# Mutational analysis of a minibinder against a halobacterial output domain

The binder covered a surface of the Halobacterial output domain-containing protein, from Halobacterium, that comprised an exposed strand edge, two neighbouring helical segments and the loop joining them.

Target sequence: MLSTNRGATDAALAESSPLSRNFAWTDVRPATAVVELVAEATDENPTALDPLHDAIDPDALNRVVEPTEPNASGNLRVSFSYQEFFVVVRQSGQITLYDLDE

Starting binder, 92 residues: RRPFELDEELERALARYPRPPQLYDDSSAVEDAVRAAEEDGGPAAAIARRSDDPGAIYAAFVRREGDDVDVQMPRVRDSEEFLRRFEAFLAQ

Co-folded model of the target and the binder:
């Protein structure tokens, strides 16, 4: 049986495995996606979180991750700490949150 | 006004590296550091203080590893923290 709900605490899940989600950078800006995913992971409104610019330059994040020219023979990833997570944002669309307090 | 003055200690410490970090007052220099790493594969770095929030100092450390480009973008408190992180980044 998959652990599909409920009795397991969110803290236990965060400690045992990272939360990951894929986005399309053509549909949402990377900085926005980070805040939304962290808000979901902490079960808070995005407006209740610390501002992203306290952790990272949001304009720089958007500029380097958004694919304006696919000169990328490789994959680009940006990593930083935000809230209680270590965040990895990939140019491919994936954001992964690792719990800093592991 | 041009308030992005490096202290002399930071300037001296950076001068010993073959590719010293670029200094910028907005986010565009991070793109330049990424391009430099993509072109020659070596490590590159940028440091910025935003004009709209002068207390916010951001670093970017960039390295190409094979087909991957790894970018670390911490906010730092001061030049001493920047140097520690830059040296740690170079050592990996």
């Amino acid at each position: 049986m998959l652990s599909t709900n409920r009795g397991a605490t969110d803290a236990a899940l965060a400690e045992s495995s990272p939360l990951s989600r894929n986005f399309a950078w053509t549909d949402v800006r990377p900085a926005t996606a980070v805040v939304e995913l962290v808000a979901e992971a902490t079960d808070e409104n995005p407006t209740a979180l610390d501002p992203l610019h306290d952790a990272i330059d949001p304009d720089a994040l958007n500029r380097v991750v958004e694919p304006t020219e696919p000169n990328a023979s490789g994959n680009l990833r940006v990593s930083f700490s935000y809230q209680e997570f270590f965040v990895v944002v990939r140019q491919s669309g994936q954001i992964t949150l690792y719990d800093l307090d592991e | 006004r041009r308030p992005f003055e490096l202290d002399e200690e930071l300037e001296r410490a950076l001068a010993r590296y073959p590719r010293p970090p670029q200094l910028y007052d907005d986010s565009s220099a991070v793109e330049d550091a990424v391009r430099a790493a993509e072109e020659d594969g070596g490590p590159a770095a940028a440091i910025a203080r935003r004009s709209d929030d002068p207390g916010a100092i951001y670093a970017a450390f960039v390295r190409r590893e094979g087909d991957d480009v790894d970018v670390q973008m911490p906010r730092v408190r001061d030049s001493e923290e920047f140097l520690r992180r830059f040296e740690a980044f170079l050592a990996q």

All structures and changes in binding were computed from modelled interfaces, and none was measured. Each step mutated the parent sequence, meaning the best binder design up to that point, and was compared with it.

## 1. E38Y

Glu38, in the binder's second helix, grazed target Asn71. With tyrosine there, the design was a far poorer predicted binder. It could not be placed reliably on the target, so the cause remained unclear.

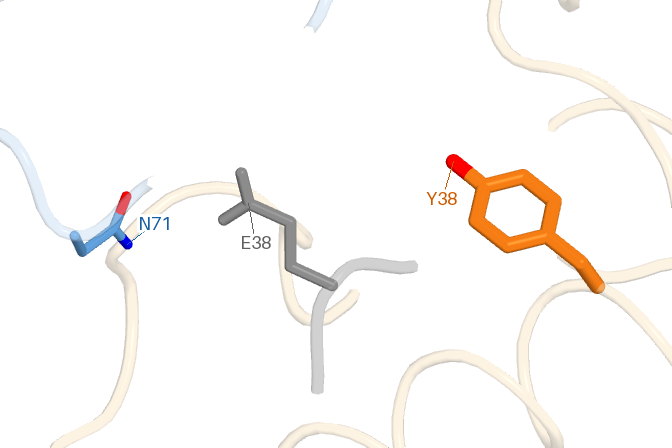
E38Y overlaid on the parent pose near target Asn71, with the old side chain gray, the new one orange and target residues blue. Dashes in these pictures mark polar contacts in a single prediction; a bond that most other predictions lack is treated as absent in the text.

## 2. S27A

Binder loop residue Ser27 rested on target Ala60 and hydrogen-bonded to Arg63. The alanine variant was a much poorer predicted binder, with no dependable binding orientation. Loss of the hydrogen-bonding hydroxyl may have contributed.

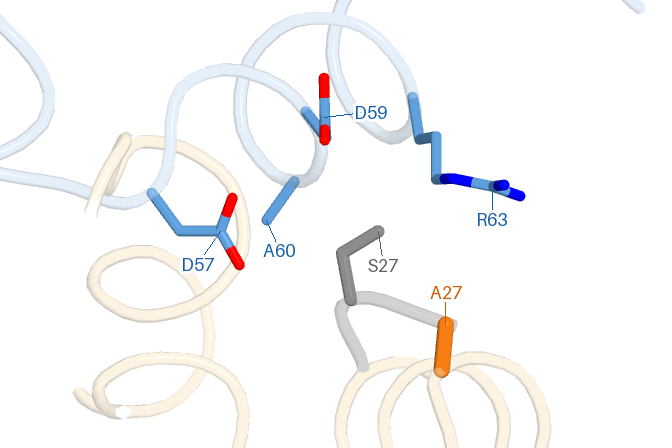
S27A overlaid on the parent pose, with target Asp57, Asp59, Ala60 and Arg63.

## 3. V69Q

Val69, in the binder's fourth strand, paired through its backbone with target Asn75 and Arg77 and lay against Leu76. Glutamine gave a far poorer predicted binder whose placement was uncertain. A flexible polar side chain probably suited this site less than strand-favoring, hydrophobic valine.

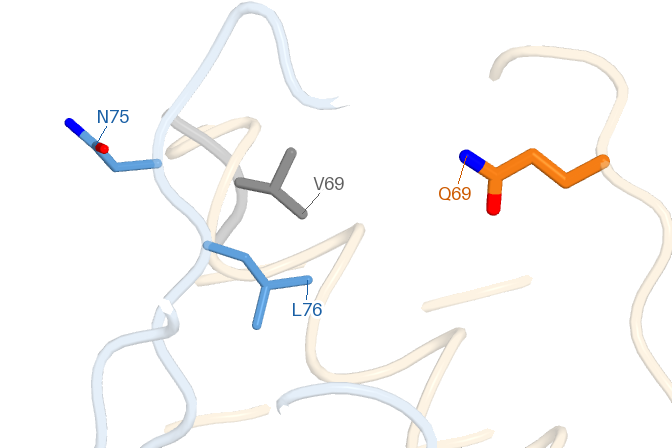
V69Q overlaid on the parent pose, with target Asn75 and Leu76.

## 4. D67W

Asp67, in the binder loop preceding that strand, lightly touched target Asn75. The mutant was a much poorer predicted binder and yielded no reliable complex. Tryptophan may have fitted the turn badly.

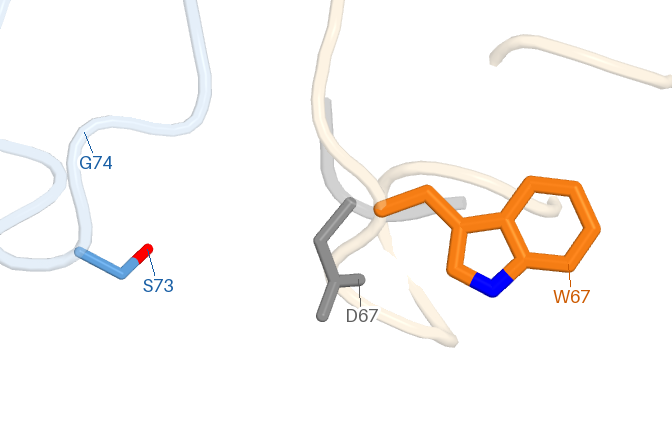
D67W beside target Ser73 and Gly74.

## 5. E38G

This mutation removed the binder side chain that grazed target Asn71. The result was a comparable predicted binder and was not retained. Gly38 made no lasting contact, suggesting that the glutamate had contributed little.

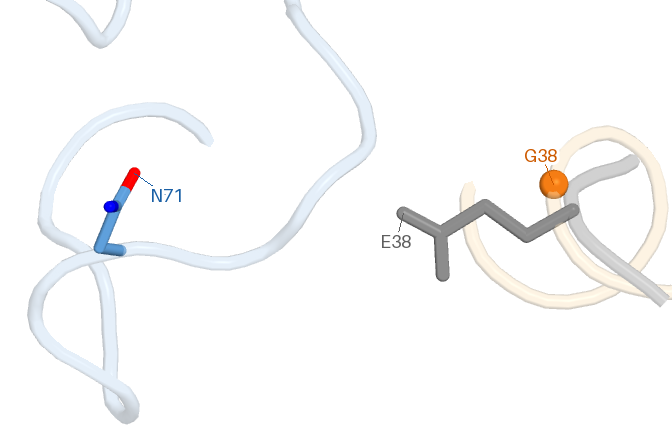
E38G near target Asn71.

## 6. M73L

Met73, in the binder's fourth strand, nestled against target Ile56, Ala60 and Val78 and shared a backbone hydrogen bond with Ser79. Leucine made neither a better nor a poorer predicted binder, and methionine stayed. Leu73 kept the packing and added target Leu61 but lost the Ser79 bond, while binder Asp67 gained a backbone hydrogen bond to target Asn75. These changes may have cancelled out.

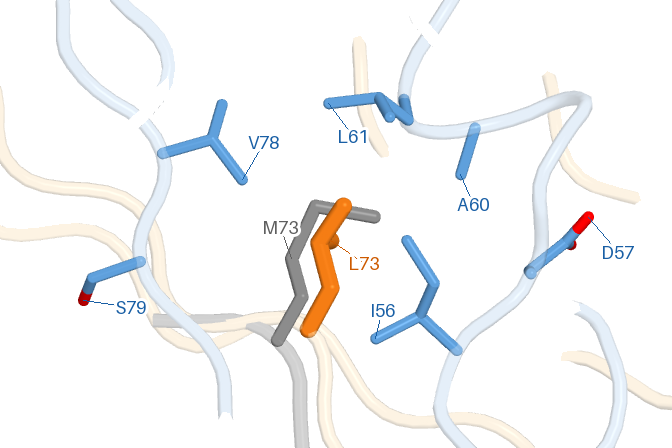
M73L among target Ile56, Ala60, Leu61, Val78 and Ser79.

## 7. P74A

Pro74, next along the binder strand, brushed target Ala55. The alanine variant was a better predicted binder and became the parent sequence. Ala74 touched target Ala55 and Ile56 only lightly, so the benefit more plausibly came from freeing the strand of proline's backbone constraint.

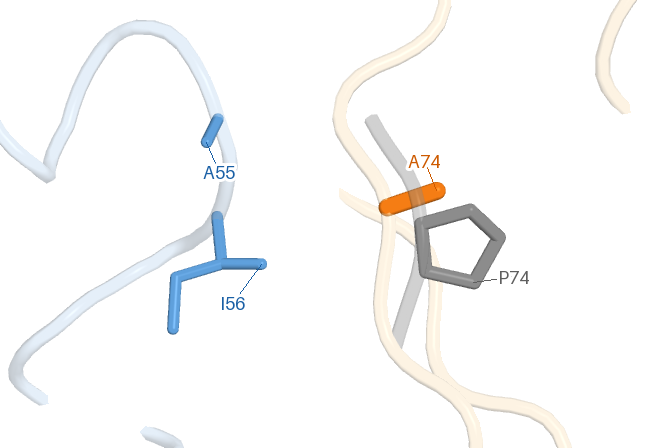
P74A beside target Ala55 and Ile56.

## 8. V34A, E65W, A74L

In the binder, helical Val34 lay against target Val64 and Leu76, third-strand Glu65 grazed target Arg77, and Ala74 brushed target Ala55 and Ile56. Together the mutations produced a far poorer predicted binder without a trustworthy placement. Lost packing at position 34 or added bulk on the strands could have been responsible.

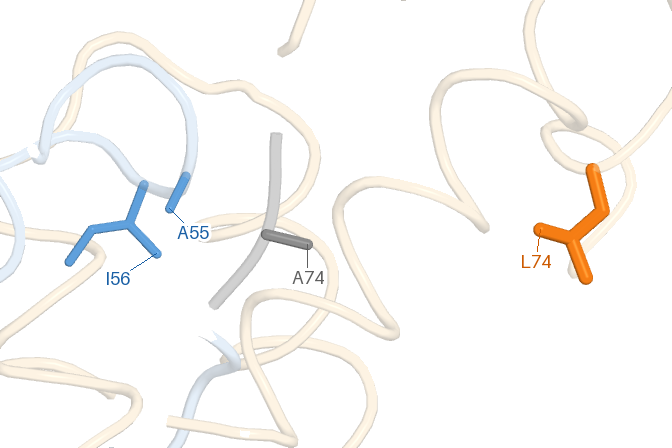
A74L overlaid on the parent pose, with target Ala55 and Ile56.

## 9. Y17Q, S28D, E38A

In the binder's loops, Tyr17 had no stable target contact and Ser28 rested on target Arg63, while helical Glu38 grazed target Asn71. This variant was a better predicted binder, and all three mutations were carried forward. None of the new residues engaged the target consistently, and binder Ser27 lost a hydrogen bond to target Asp57 and packing against Asp59. The contacts did not explain the gain.

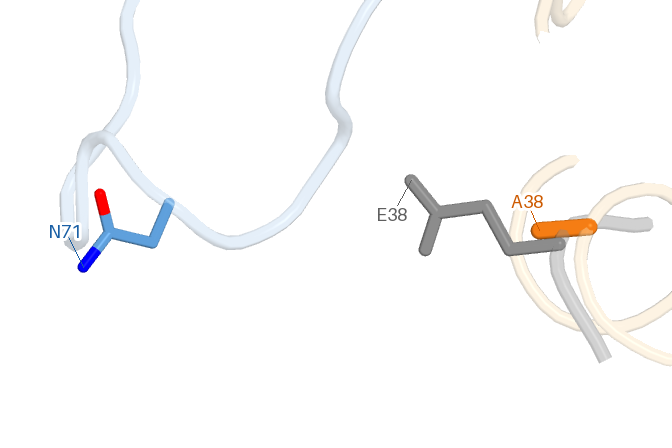
E38A near target Asn71.

## 10. P3L, A74S, S79R

Binder Ala74 brushed target Ala55 and Ile56, whereas binder Pro3 (loop) and Ser79 (third helix) lacked steady contacts. The triple mutant was about as good a predicted binder and was not adopted. Ser74 kept the light contacts, the other two positions stayed unengaged, and binder Glu65 gained a salt bridge with target Arg77. A small polar residue seemed acceptable at position 74.

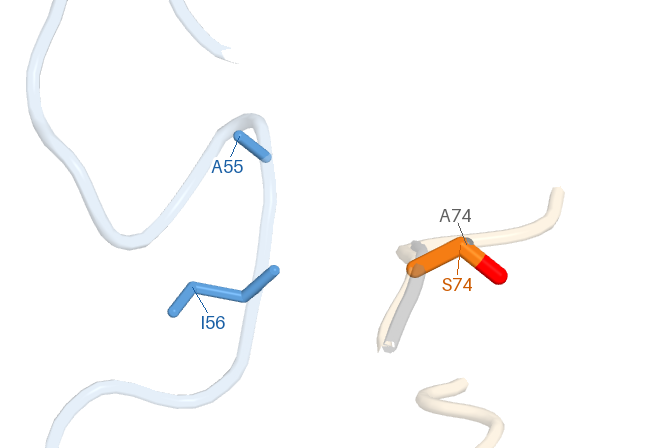
A74S beside target Ala55 and Ile56.

## 11. M73L

In the current parent sequence, Met73 contacted target Ile56, Ala60, Leu61 and Val78 and bonded to the backbone of target Ser79. Leucine here gave a poorer predicted binder. It preserved everything except the Ala60 contact. Because methionine now reached Leu61 itself, branched leucine perhaps offered no compensation, unlike in step 6.

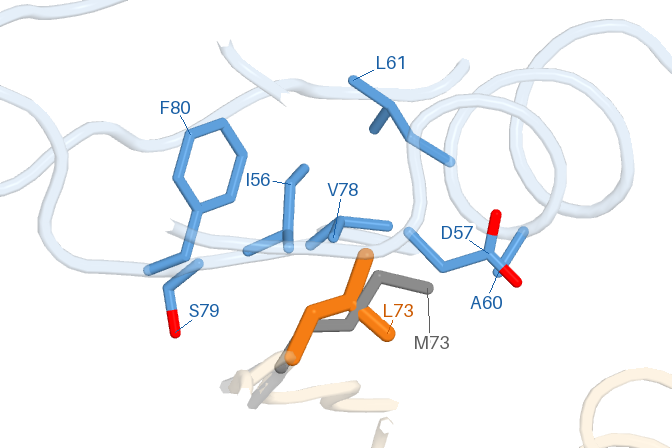
M73L among target Ile56, Ala60, Leu61, Val78, Ser79 and Phe80.

## 12. V30P, D40E, F86Y

Val30, early in the binder's second helix, leaned on target Val64; binder Asp40 and Phe86, both helical, had no regular target partners. A similar predicted binder resulted, leaving the parent sequence unchanged. Pro30 lay against target Ala60 instead, and binder Met73 reached target Val64, possibly compensating. Binder Asp70 stopped packing against target Arg77.

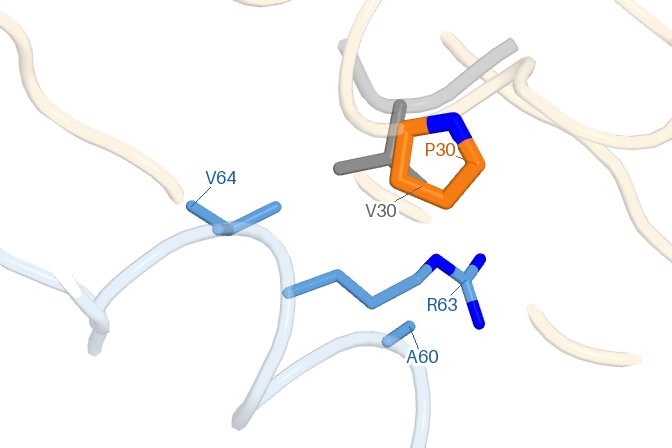
V30P with target Ala60, Arg63 and Val64.

## 13. A38R

Binder Ala38 had no persistent target contact. Arginine yielded a roughly equivalent predicted binder and was not kept. It skimmed target Leu76 and Gln91, while binder Asp70 lost its packing against target Arg77. With both glycine and arginine tolerated, size alone seemed unlikely to explain the earlier tyrosine result.

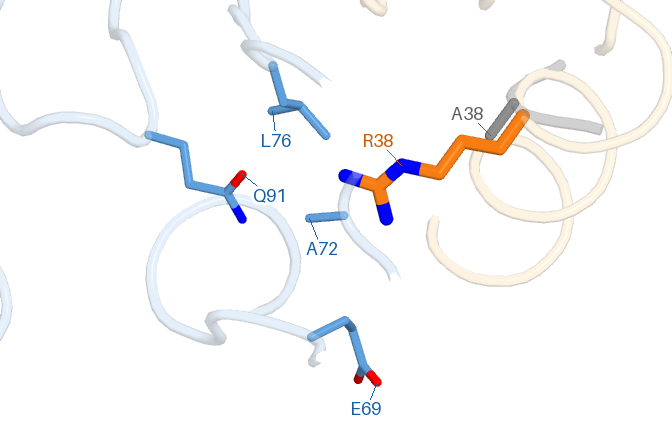
A38R with target Glu69, Ala72, Leu76 and Gln91.

## 14. R49S

Arg49, in the binder's second strand, made no sustained contact with the target. The serine mutant was a poorer predicted binder. Ser49 grazed target Asp57, and binder Asp28 gained a salt bridge with target Arg63. However, binder Val71 parted from target Leu76 and binder Arg75 lost its hydrogen bond to target His53, suggesting an indirect effect on the fourth strand.

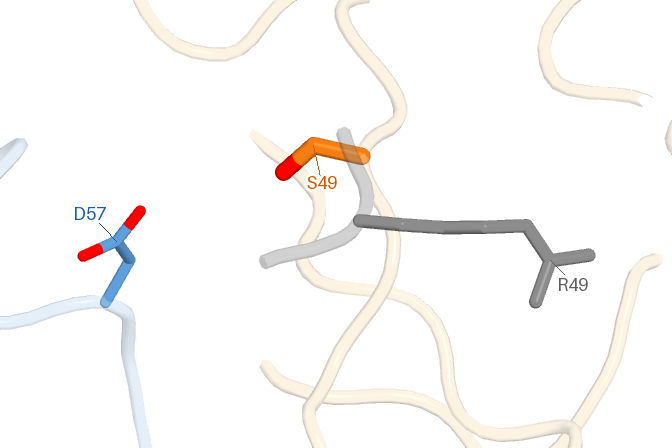
R49S near target Asp57.

## 15. A74R

Binder Ala74 lightly touched target Ala55 and Ile56. Substituting arginine made a far poorer predicted binder. Those light contacts persisted, binder Ser27 gained packing against target Ala60, and binder Asp28 formed a salt bridge with target Arg63. The contacts left the decline unexplained, although a long, charged side chain may have been hard to accommodate.

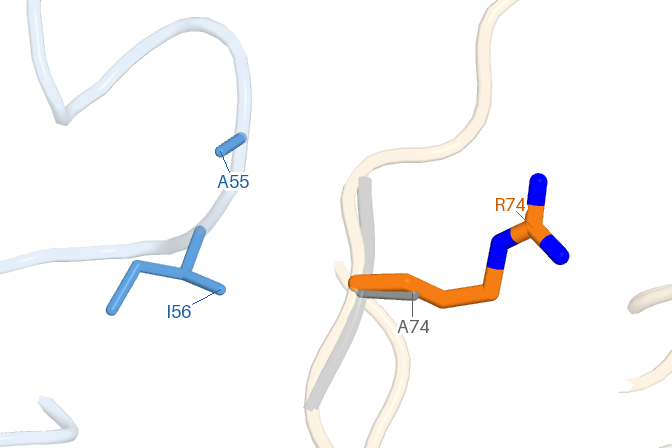
A74R beside target Ala55 and Ile56.

## 16. V30P, A37V, D70V

In the binder's second helix, Val30 met target Val64 and Ala37 had no steady partner; fourth-strand Asp70 lay against target Arg77 and formed a salt bridge with it. The combination was a poorer predicted binder. Pro30 shifted to target Ala60, Val37 stayed unengaged and Val70 only grazed target Arg77. Binder Glu65 gained a salt bridge to that arginine and binder Met73 reached target Val64, but binder Val71 and Arg75 lost packing against target Leu76 and Ala55, respectively. Since V30P was tolerated in step 12, losing Asp70 was a plausible cause, though not tested alone.

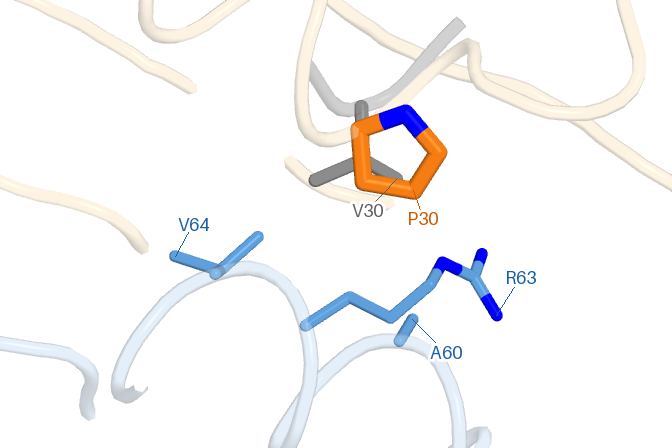
V30P with target Ala60, Arg63 and Val64.

## 17. Y58F, V69P, D70A

Tyr58, in the binder's third strand, hydrogen-bonded to the backbone of target His53 and covered Ile56 and Asp57. Binder Val69 paired with target Asn75 and Arg77 and touched Leu76, while binder Asp70 held its salt bridge to target Arg77. The variant was a much poorer predicted binder and could not be positioned with confidence. Proline lacks the amide hydrogen used in strand pairing, but removal of the hydroxyl and the charge may also have mattered.

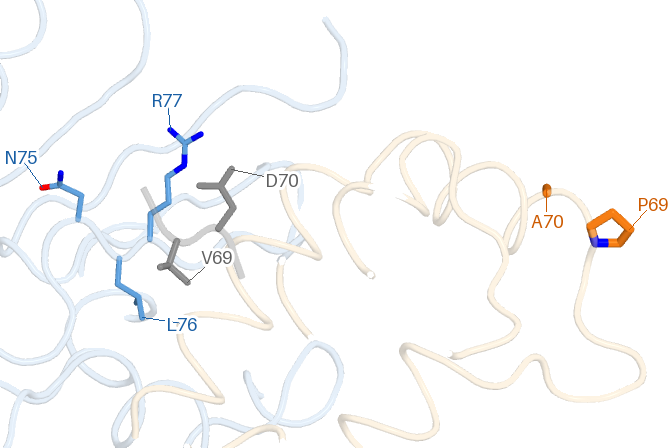
V69P and D70A overlaid on the parent pose, with target Asn75, Leu76 and Arg77.

## 18. V34L, R50H, Y58V

Binder Val34 contacted target Val64 and Leu76, binder Arg50 (second strand) had no stable partner in this parent sequence, and binder Tyr58 engaged target His53, Ile56 and Asp57. A poorer predicted binder emerged. Leu34 kept only target Val64 and Val58 merely brushed target Ile56 and Asp57, although His50 lay against target His53 and bonded to its backbone. Binder Val30, Val71 and Arg75 also lost packing, so a generally looser fit was the likely reason.

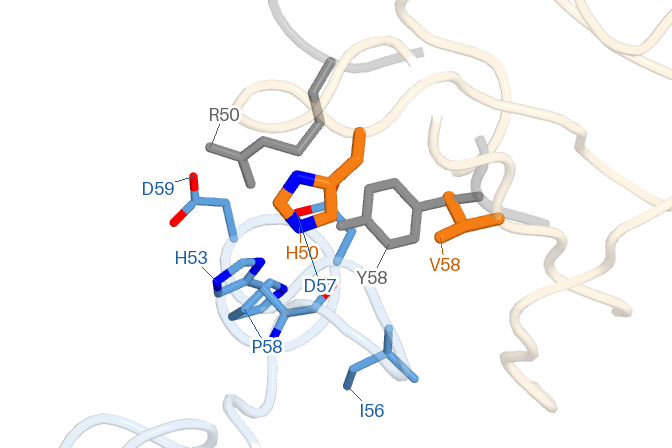
R50H and Y58V with target His53, Ile56, Asp57, Pro58 and Asp59.

## 19. R75L

Arg75, in the binder's fourth strand, rested on target Asp54 and Ala55, formed a salt bridge with Asp54 and hydrogen-bonded to the backbones of His53 and Ala55. The leucine variant was a comparable predicted binder and was not carried forward. Leu75 kept the Asp54 packing and the backbone bond to Ala55. Binder Arg50 took over the salt bridge and the His53 bond, probably offsetting their loss.

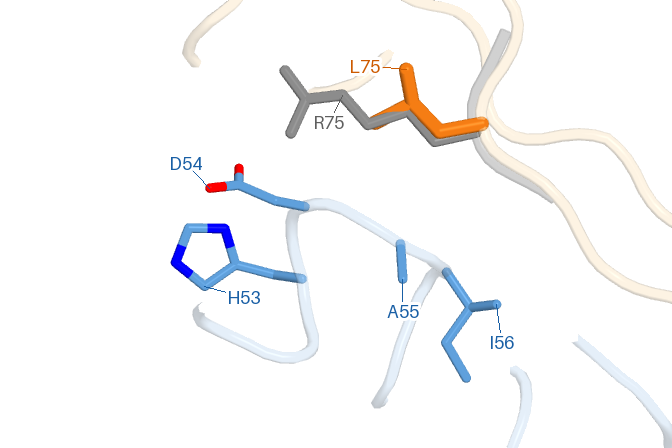
R75L with target His53, Asp54, Ala55 and Ile56.

## Final design and target preferences

The best design carried Y17Q, S28D, E38A and P74A and was a far better predicted binder than the starting sequence, with a confidently modelled interface.

Final sequence: RRPFELDEELERALARQPRPPQLYDDSDAVEDAVRAAAEDGGPAAAIARRSDDPGAIYAAFVRREGDDVDVQMARVRDSEEFLRRFEAFLAQ

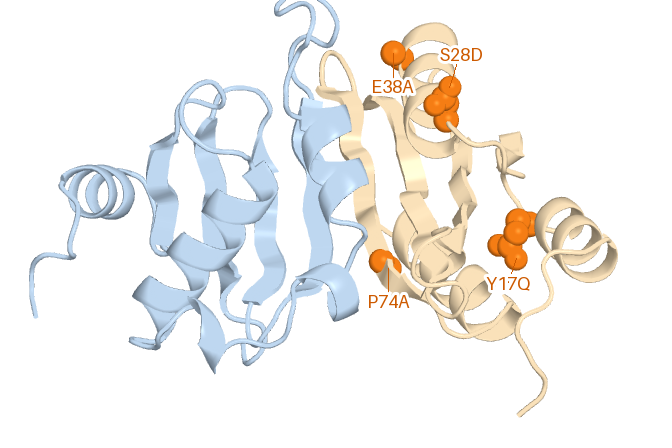
The final complex, with the target pale blue, the binder pale orange and side chains differing from the start as orange spheres.

The predictions favored a binder strand whose backbone, at positions 69, 71, 73 and 75, paired with target Asn75, Arg77, Ser79 and Ala55. Hydrophobic binder side chains accompanied it: valines at 69 and 71 over target Leu76 and Val78, flexible methionine at 73 among target Ile56, Ala60 and Leu61, and helical valines at 30 and 34 against target Val64. Binder position 74 appeared to suit a small residue other than proline.

Around this core, binder Tyr58 covered target Ile56 and Asp57, and acidic binder residues 31 and 70 met target Arg63 and Arg77, although none of these was tested alone. Target Asp54 accepted an arginine from binder position 75 or 50.

The predictions disfavored glutamine at binder position 69, arginine at 74, tryptophan at 67, tyrosine at 38, alanine at 27, serine at 49 and, in the final background, leucine at 73. Combined mutations also argued, less directly, against proline in the pairing strand and against replacing binder Val34, Tyr58 or Asp70.